Nanobody mutations against a Streptomyces ATPase domain

An arginine stands out at this site, putting a positive charge between a short loop and a strand surface bearing isoleucine and phenylalanine. The target is a histidine kinase/HSP90-like ATPase domain-containing protein from Streptomyces, and the binder is a nanobody. All structures and outcomes here are computed predictions, judged at the interface rather than measured.

Target sequence: MSEARSWASDFLCGLSRMHPPASSDAHDDVLLVVSALSSNAFAFAPGPFTLTLGSTLSGRVHVALTDTNPTEPRPRPFDLNGCGGLGWHLINALAEQTIIGPEVDGKTVHTFLPW

Starting nanobody: EVQLVESGGGLVQAGGSLRLSCVASGIDIRFYALAWYRQPPGNERDWVATIADELGLYADSVKGRFTVSRDNAKNTLYLQMNSLEPEDTATYYCWDQKNDIWGQGTLVTVSS

Folding the sequences together gives this model.
Amino acid sequence: MSEARSWASDFLCGLSRMHPPASSDAHDDVLLVVSALSSNAFAFAPGPFTLTLGSTLSGRVHVALTDTNPTEPRPRPFDLNGCGGLGWHLINALAEQTIIGPEVDGKTVHTFLPW
Amino acid sequence: EVQLVESGGGLVQAGGSLRLSCVASGIDIRFYALAWYRQPPGNERDWVATIADELGLYADSVKGRFTVSRDNAKNTLYLQMNSLEPEDTATYYCWDQKNDIWGQGTLVTVSS
């Protein structure tokens, strides 16, 4: 989990040098989504996960996480107080678009954030 | 209010092609994940394809034959269907995932 955030931070520092974000919040918002996706995978999926970061031609950051749980994510009942389980709500609040791709033994959550 | 209107369905021979359109109003499709579903006669709706940003995702049954795309200037989602098979016969719907809005559908019939 902390390794995923560290790698994402390195990517975003590099991206910022070439294409500075439009908003001062953009860098931290991507890191929050990375953390939320990683936490959901750790909490609810057996086995390892794969995190991919990139930029799109439309100027968004694409954060994708592939895990081994084919069940689509949904909000947990106790997501109301900000303790655990709020990750999916945070992802949907920060990402402009979120879609789920099926995999043979799991799924990929694709998120697209403004940059 | 959000509205989606599908068109382009019709009768086509197996092996043929059709392009379906879904004209959106009330949203700017650049910022929305949109999907195509289909309902074969007497069956449930099945997912066909989804587009978000530049990424298209496809059901295994249509991979390599169907392409989802959009024209942002016309606020229109497209489904290009090639190498059509009789099993592709269905009513095709577009879906706005965020607002949970469906169009009324367009019928595609593929004859053998």

Numbering is sequential along each chain, not an antibody scheme, and mutations are always in the binder. Initially, the binder's CDR2 covers the target's I99 and F112, with binder D53 forming a salt bridge to that arginine, R60. Each variant is made from, and compared with, the best design so far.

1. A52W with E54D, both in CDR2, is superior by the score. Alanine already touches the target's Q97, I99 and F112; tryptophan keeps these, reaches R60 and E96, and hydrogen-bonds to target Q97. D54 loses glutamate's backbone hydrogen bond to target L57, and the pose shifts. The broad indole plausibly helps, though the mutations are not separated here. Both carry forward.

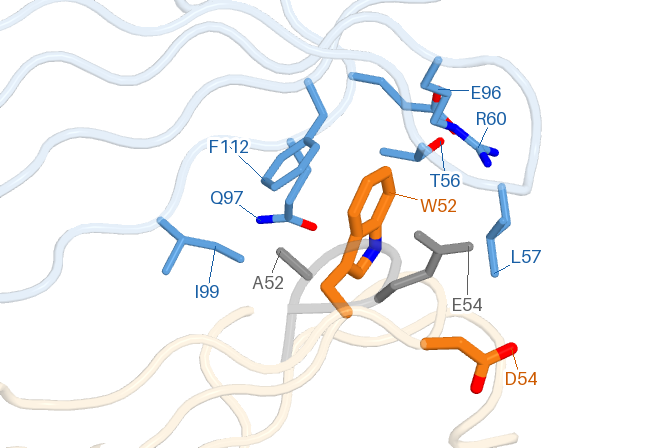
A52W and E54D near target L57, R60, Q97 and F112, with old side chains gray, new ones orange and target residues blue. These views use one predicted model apiece and draw its polar contacts as dashes; the discussion ignores those that don't recur across predictions.

2. Q97H, in CDR3, brings a large predicted loss. The binder's glutamine hydrogen-bonds to the backbone of target T98, whereas histidine leaves no reliable pose. A rigid ring may be unable to reproduce the flexible amide's reach.

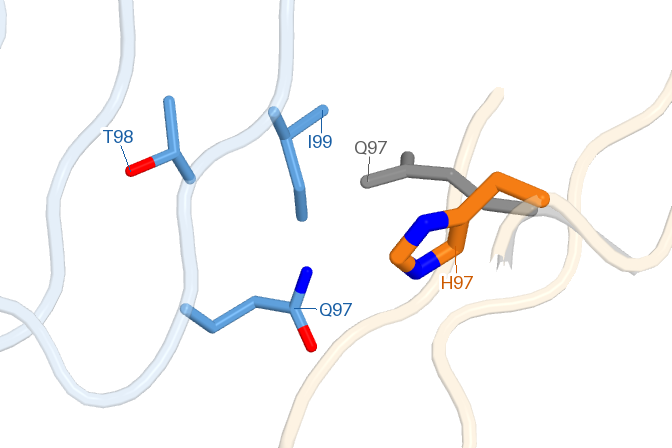
Q97H laid onto the earlier pose, with target Q97, T98 and I99.

3. L55V, in CDR2, gives a predicted gain. Leucine rests against target F112, while valine contacts both F112 and T56. Neighboring binder D54 also gains a hydrogen bond to the backbone of target S58, so the shorter side chain may let the loop settle closer. V55 joins W52 and D54 in the best design so far.

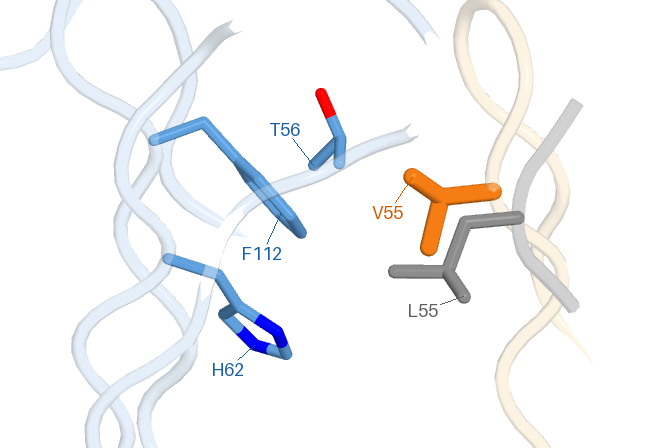
L55V with target T56, H62 and F112.

4. T50N plus Y58R, in CDR2, is far inferior by the score. Binder T50 lies against target I99, and Y58 only grazes target E103. The variant has no dependable placement. Asparagine may suit isoleucine poorly without threonine's methyl group, but either mutation could be responsible.

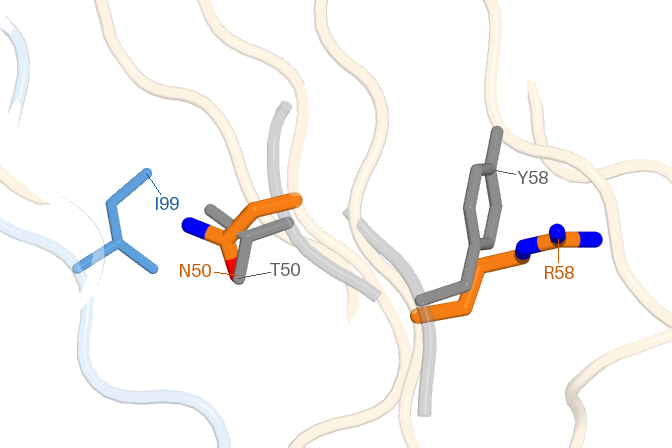
T50N and Y58R with target I99.

5. Combining V55L and Q97V produces a large predicted loss. No convincing pose remains to replace V55's contacts with target T56 and F112, or binder Q97's bond to the T98 backbone. Variant 1 differs only in retaining Q97 and does hold a pose, which points to the missing amide.

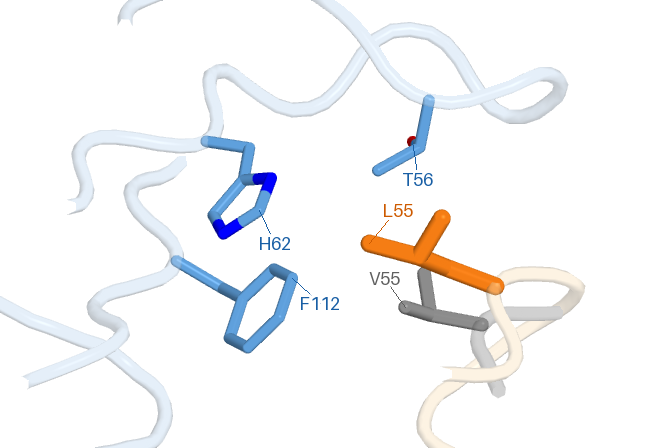
V55L with target T56, H62 and F112.

6. With W52V, the design is far inferior by the score. Of tryptophan's target partners, R60, E96, Q97 and F112, valine keeps only F112. Binder D53 and D54 pick up contacts with target T56, but D54's bond to the S58 backbone goes. Valine seems too small to span this patch, and its side chain cannot hydrogen-bond.

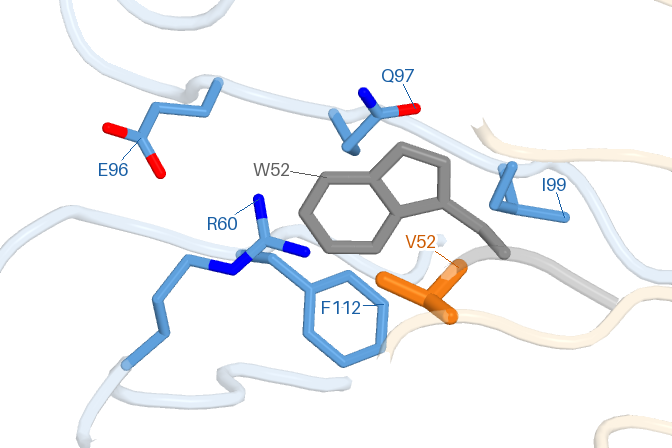
W52V with target R60, E96, Q97, I99 and F112.

7. D53E together with A59Y, both in CDR2, is inferior by the score. Glutamate keeps the salt bridge to target R60, but loses aspartate's hydrogen bond to S58 and approaches the negatively charged E96. Tyrosine contacts target P102 and E103, which alanine hardly reaches, while binder D60 loses its contacts with E103. Either change could explain the drop.

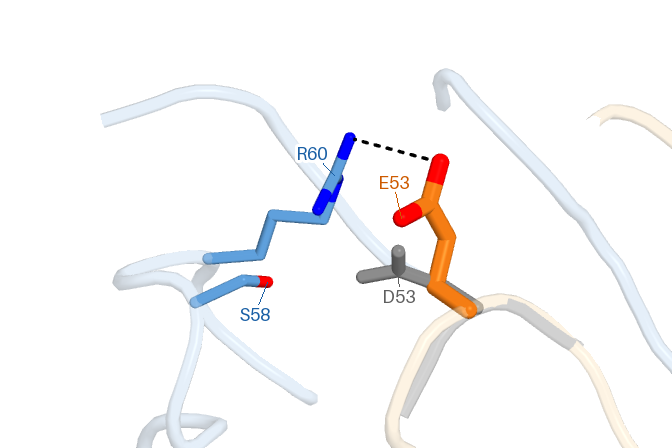
D53E with target S58 and R60.

8. A large predicted loss follows L57Y in CDR2. The binder's leucine sits against target I99 and H110, and tyrosine yields no trustworthy pose. Its longer, rigid ring probably crowds this space.

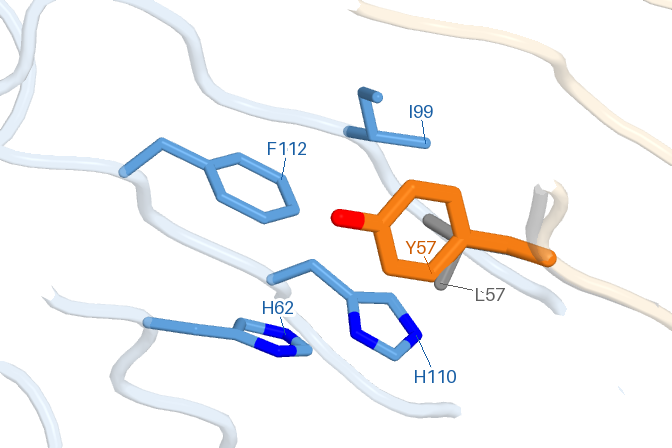
L57Y laid onto the earlier pose, with target H62, I99, H110 and F112.

9. D54W is far inferior by the score. In the best design so far, aspartate nestles against target L57 and S58 and hydrogen-bonds to the backbone of both. With tryptophan, the placement becomes uncertain. The indole is bulky and cannot accept hydrogen bonds as a carboxylate does, which likely matters at this loop.

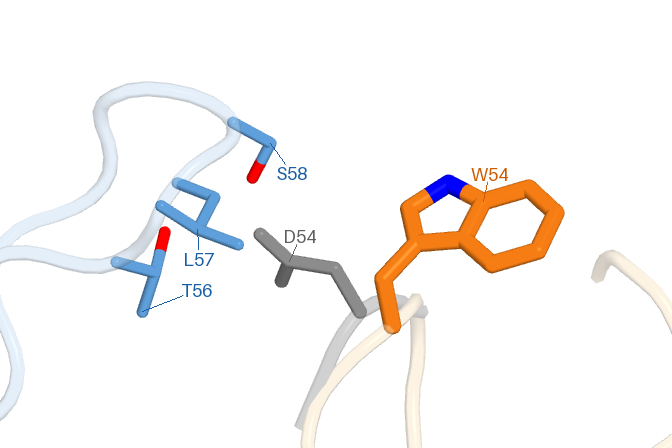
D54W laid onto the earlier pose, with target T56, L57 and S58.

10. A33W, in CDR1, paired with D54N amounts to a large predicted loss. Binder A33 only brushes the target's Q97 and I99, while D54 holds the loop backbone. The variant finds no reliable pose. Tryptophan may not fit, or asparagine may be a poorer hydrogen-bond acceptor here.

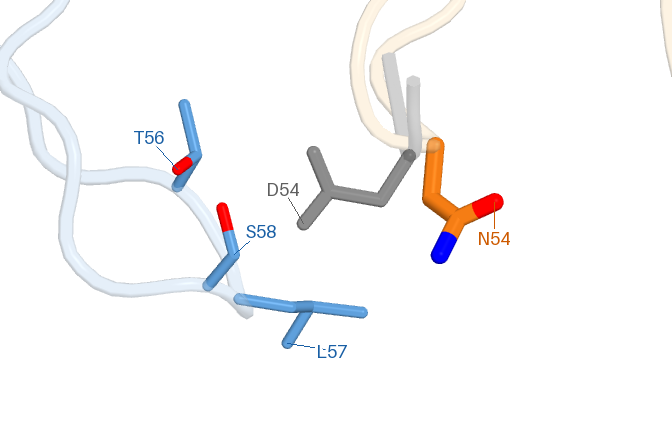
D54N with target T56, L57 and S58.

11. D54S with L57I comes out inferior by the score. Serine makes no lasting target contact, giving up aspartate's backbone bonds. Isoleucine keeps leucine's contacts with target I99 and H110 and adds F112. The lost loop bonds are the more obvious suspect, although neither mutation is tested alone.

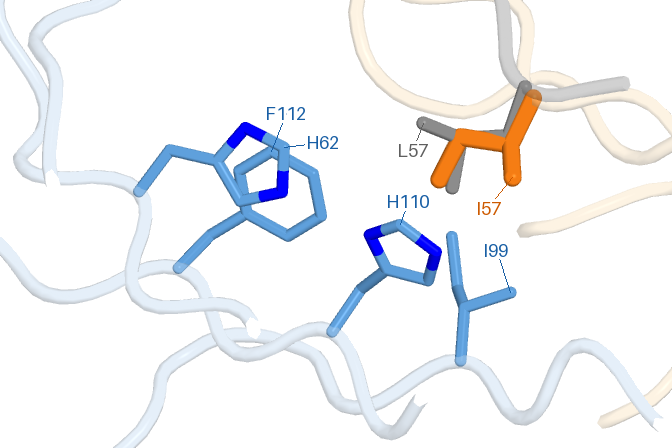
L57I with target H62, I99, H110 and F112.

12. For A33Y plus W52E, the predicted loss is large. A barely engaged alanine becomes bulky, and the tryptophan spanning target R60, E96, Q97 and F112 becomes an acid. No credible pose results. Glutamate might pair with R60, but it lacks the indole's surface and could be repelled by E96.

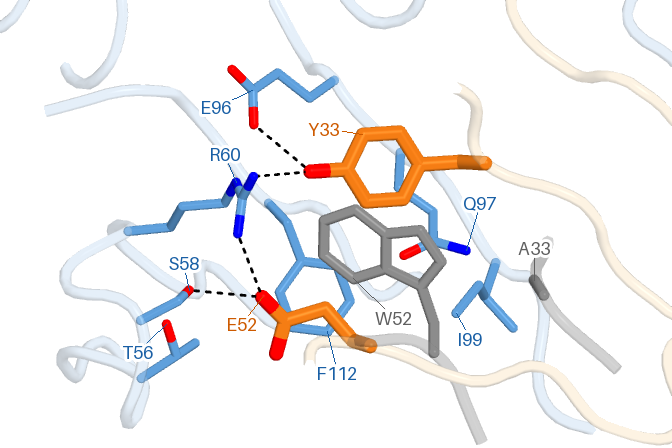
A33Y and W52E with target R60, E96, Q97, I99 and F112.

13. W52A alone is far inferior by the score. A methyl group replaces the ring that covers target R60 through F112, and the binder no longer docks convincingly. The starting design holds a pose with alanine here, so the loop carrying D54 and V55 apparently depends on tryptophan.

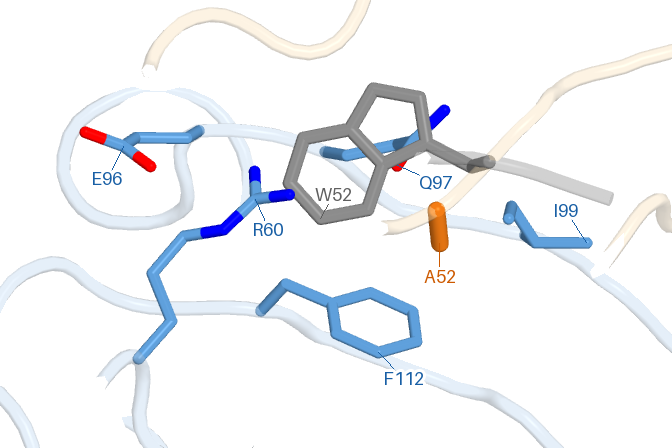
W52A with target R60, E96, Q97, I99 and F112.

14. T50F and D54N together cause a large predicted loss. They alter the binder's contact with target I99 and its bonds to the L57 and S58 backbone, leaving no dependable pose. Phenylalanine may be too large. D54N also appears in variant 10, but is never isolated.

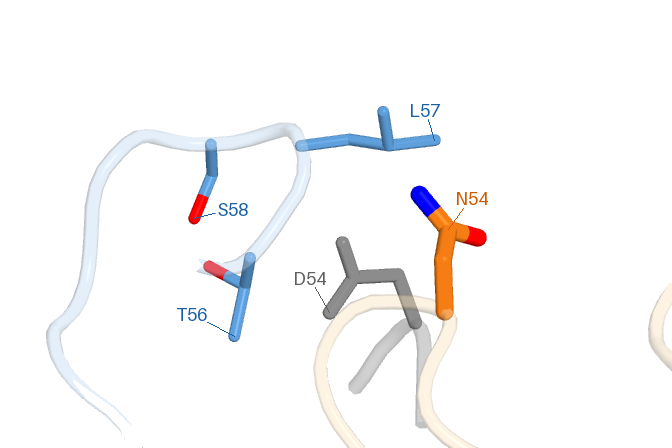
D54N with target T56, L57 and S58.

15. V55F proves far inferior by the score. Phenylalanine retains valine's contact with target F112 but trades T56 for H62, and binder D60 loses touch with target E103. The ring may displace the binder, consistent with valine also outperforming the larger leucine.

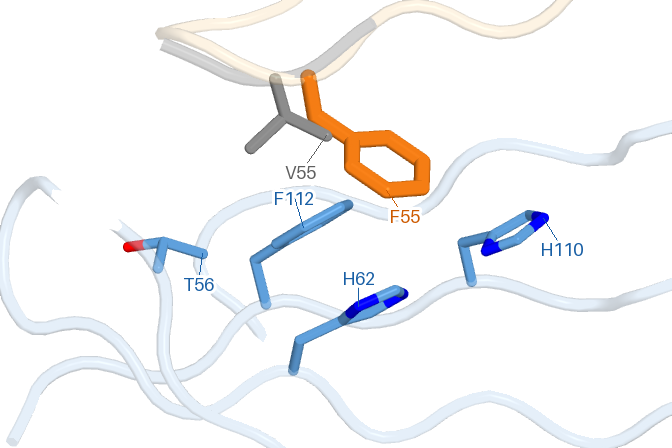
V55F with target T56, H62, H110 and F112.

16. W52A with D54E gives a large predicted loss. Tryptophan's broad contact and aspartate's loop bonds give way to an uncertain placement, as with W52A alone. This variant is simply the starting design plus L55V, suggesting that valine's benefit depends on its neighbors.

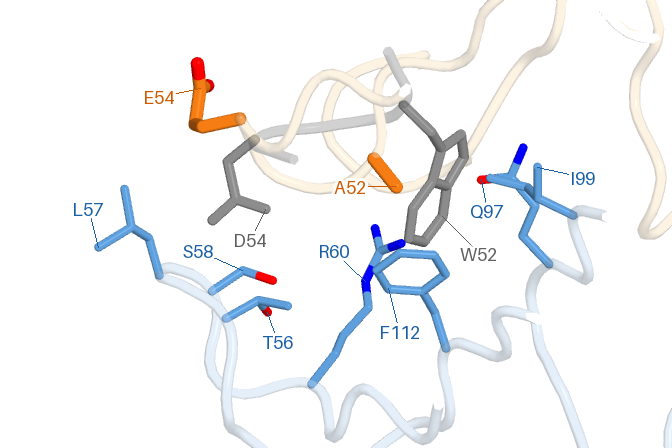
W52A and D54E with target L57, S58, R60, Q97 and F112.

17. The pair W52L and D53S is far inferior by the score, with no reliable pose. Leucine is hydrophobic but cannot make tryptophan's hydrogen bond to target Q97, and serine cannot form aspartate's salt bridge to R60. Both could contribute.

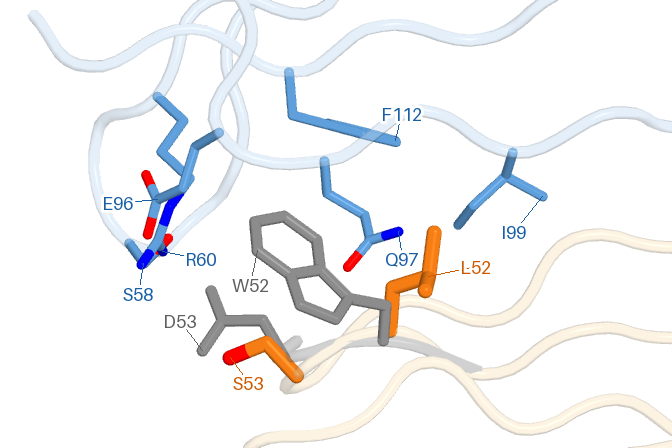
W52L and D53S laid onto the earlier pose, with target S58, R60, Q97 and F112.

18. W52Q with D53W registers a large predicted loss. The indole contacting target R60 and F112 and the acid pairing with R60 are both replaced, and no convincing pose emerges. A tryptophan one position along apparently cannot compensate.

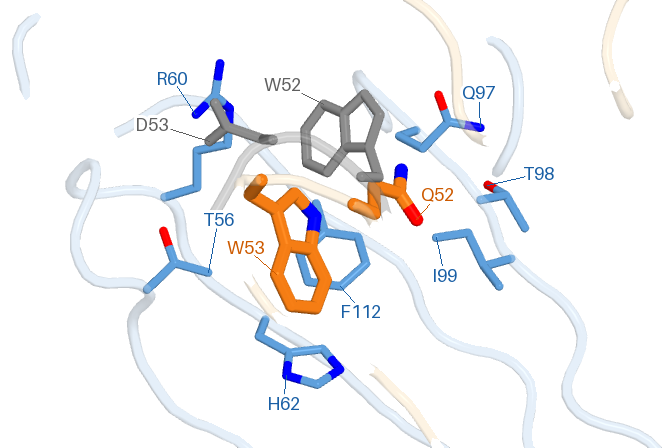
W52Q and D53W laid onto the earlier pose, with target R60, Q97 and F112.

The best design overall is variant 3, carrying A52W, E54D and L55V. It is far superior to the start by the score, although its predicted interface is only moderately confident.

Final nanobody: EVQLVESGGGLVQAGGSLRLSCVASGIDIRFYALAWYRQPPGNERDWVATIWDDVGLYADSVKGRFTVSRDNAKNTLYLQMNSLEPEDTATYYCWDQKNDIWGQGTLVTVSS

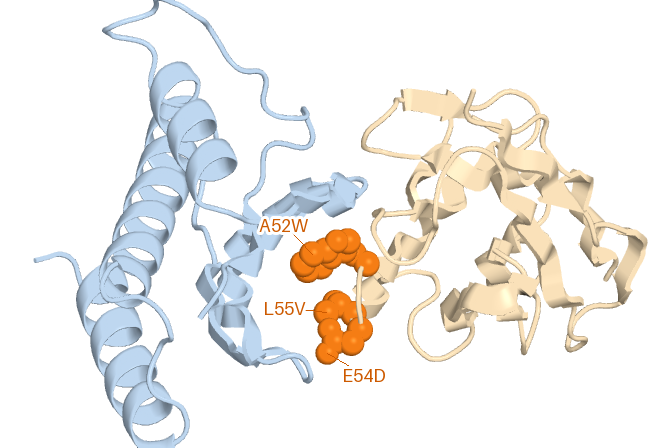
The whole final complex, with the target pale blue, the binder pale orange and side chains that differ from the start as orange spheres.

The predictions favor an interface carried by CDR2. Binder position 52 wants tryptophan, covering the target's R60, E96, Q97 and F112. Aspartate at 53 pairs with target R60 and S58, and aspartate at 54 bonds to the L57 and S58 backbone, though the evidence for both comes mostly from paired mutations. Compact valine suits 55, against target T56 and F112, while binder T50 and L57 supply modest-sized side chains over I99. Outside CDR2, framework W47 rests on target G101 and P102, D60 contacts E103 despite their like charges, and glutamine is favored at binder 97 for reaching the T98 backbone. The changes to avoid, by these predictions, are shrinking W52, replacing the binder's Q97 amide, and putting aromatic rings at binder positions 54, 55 or 57.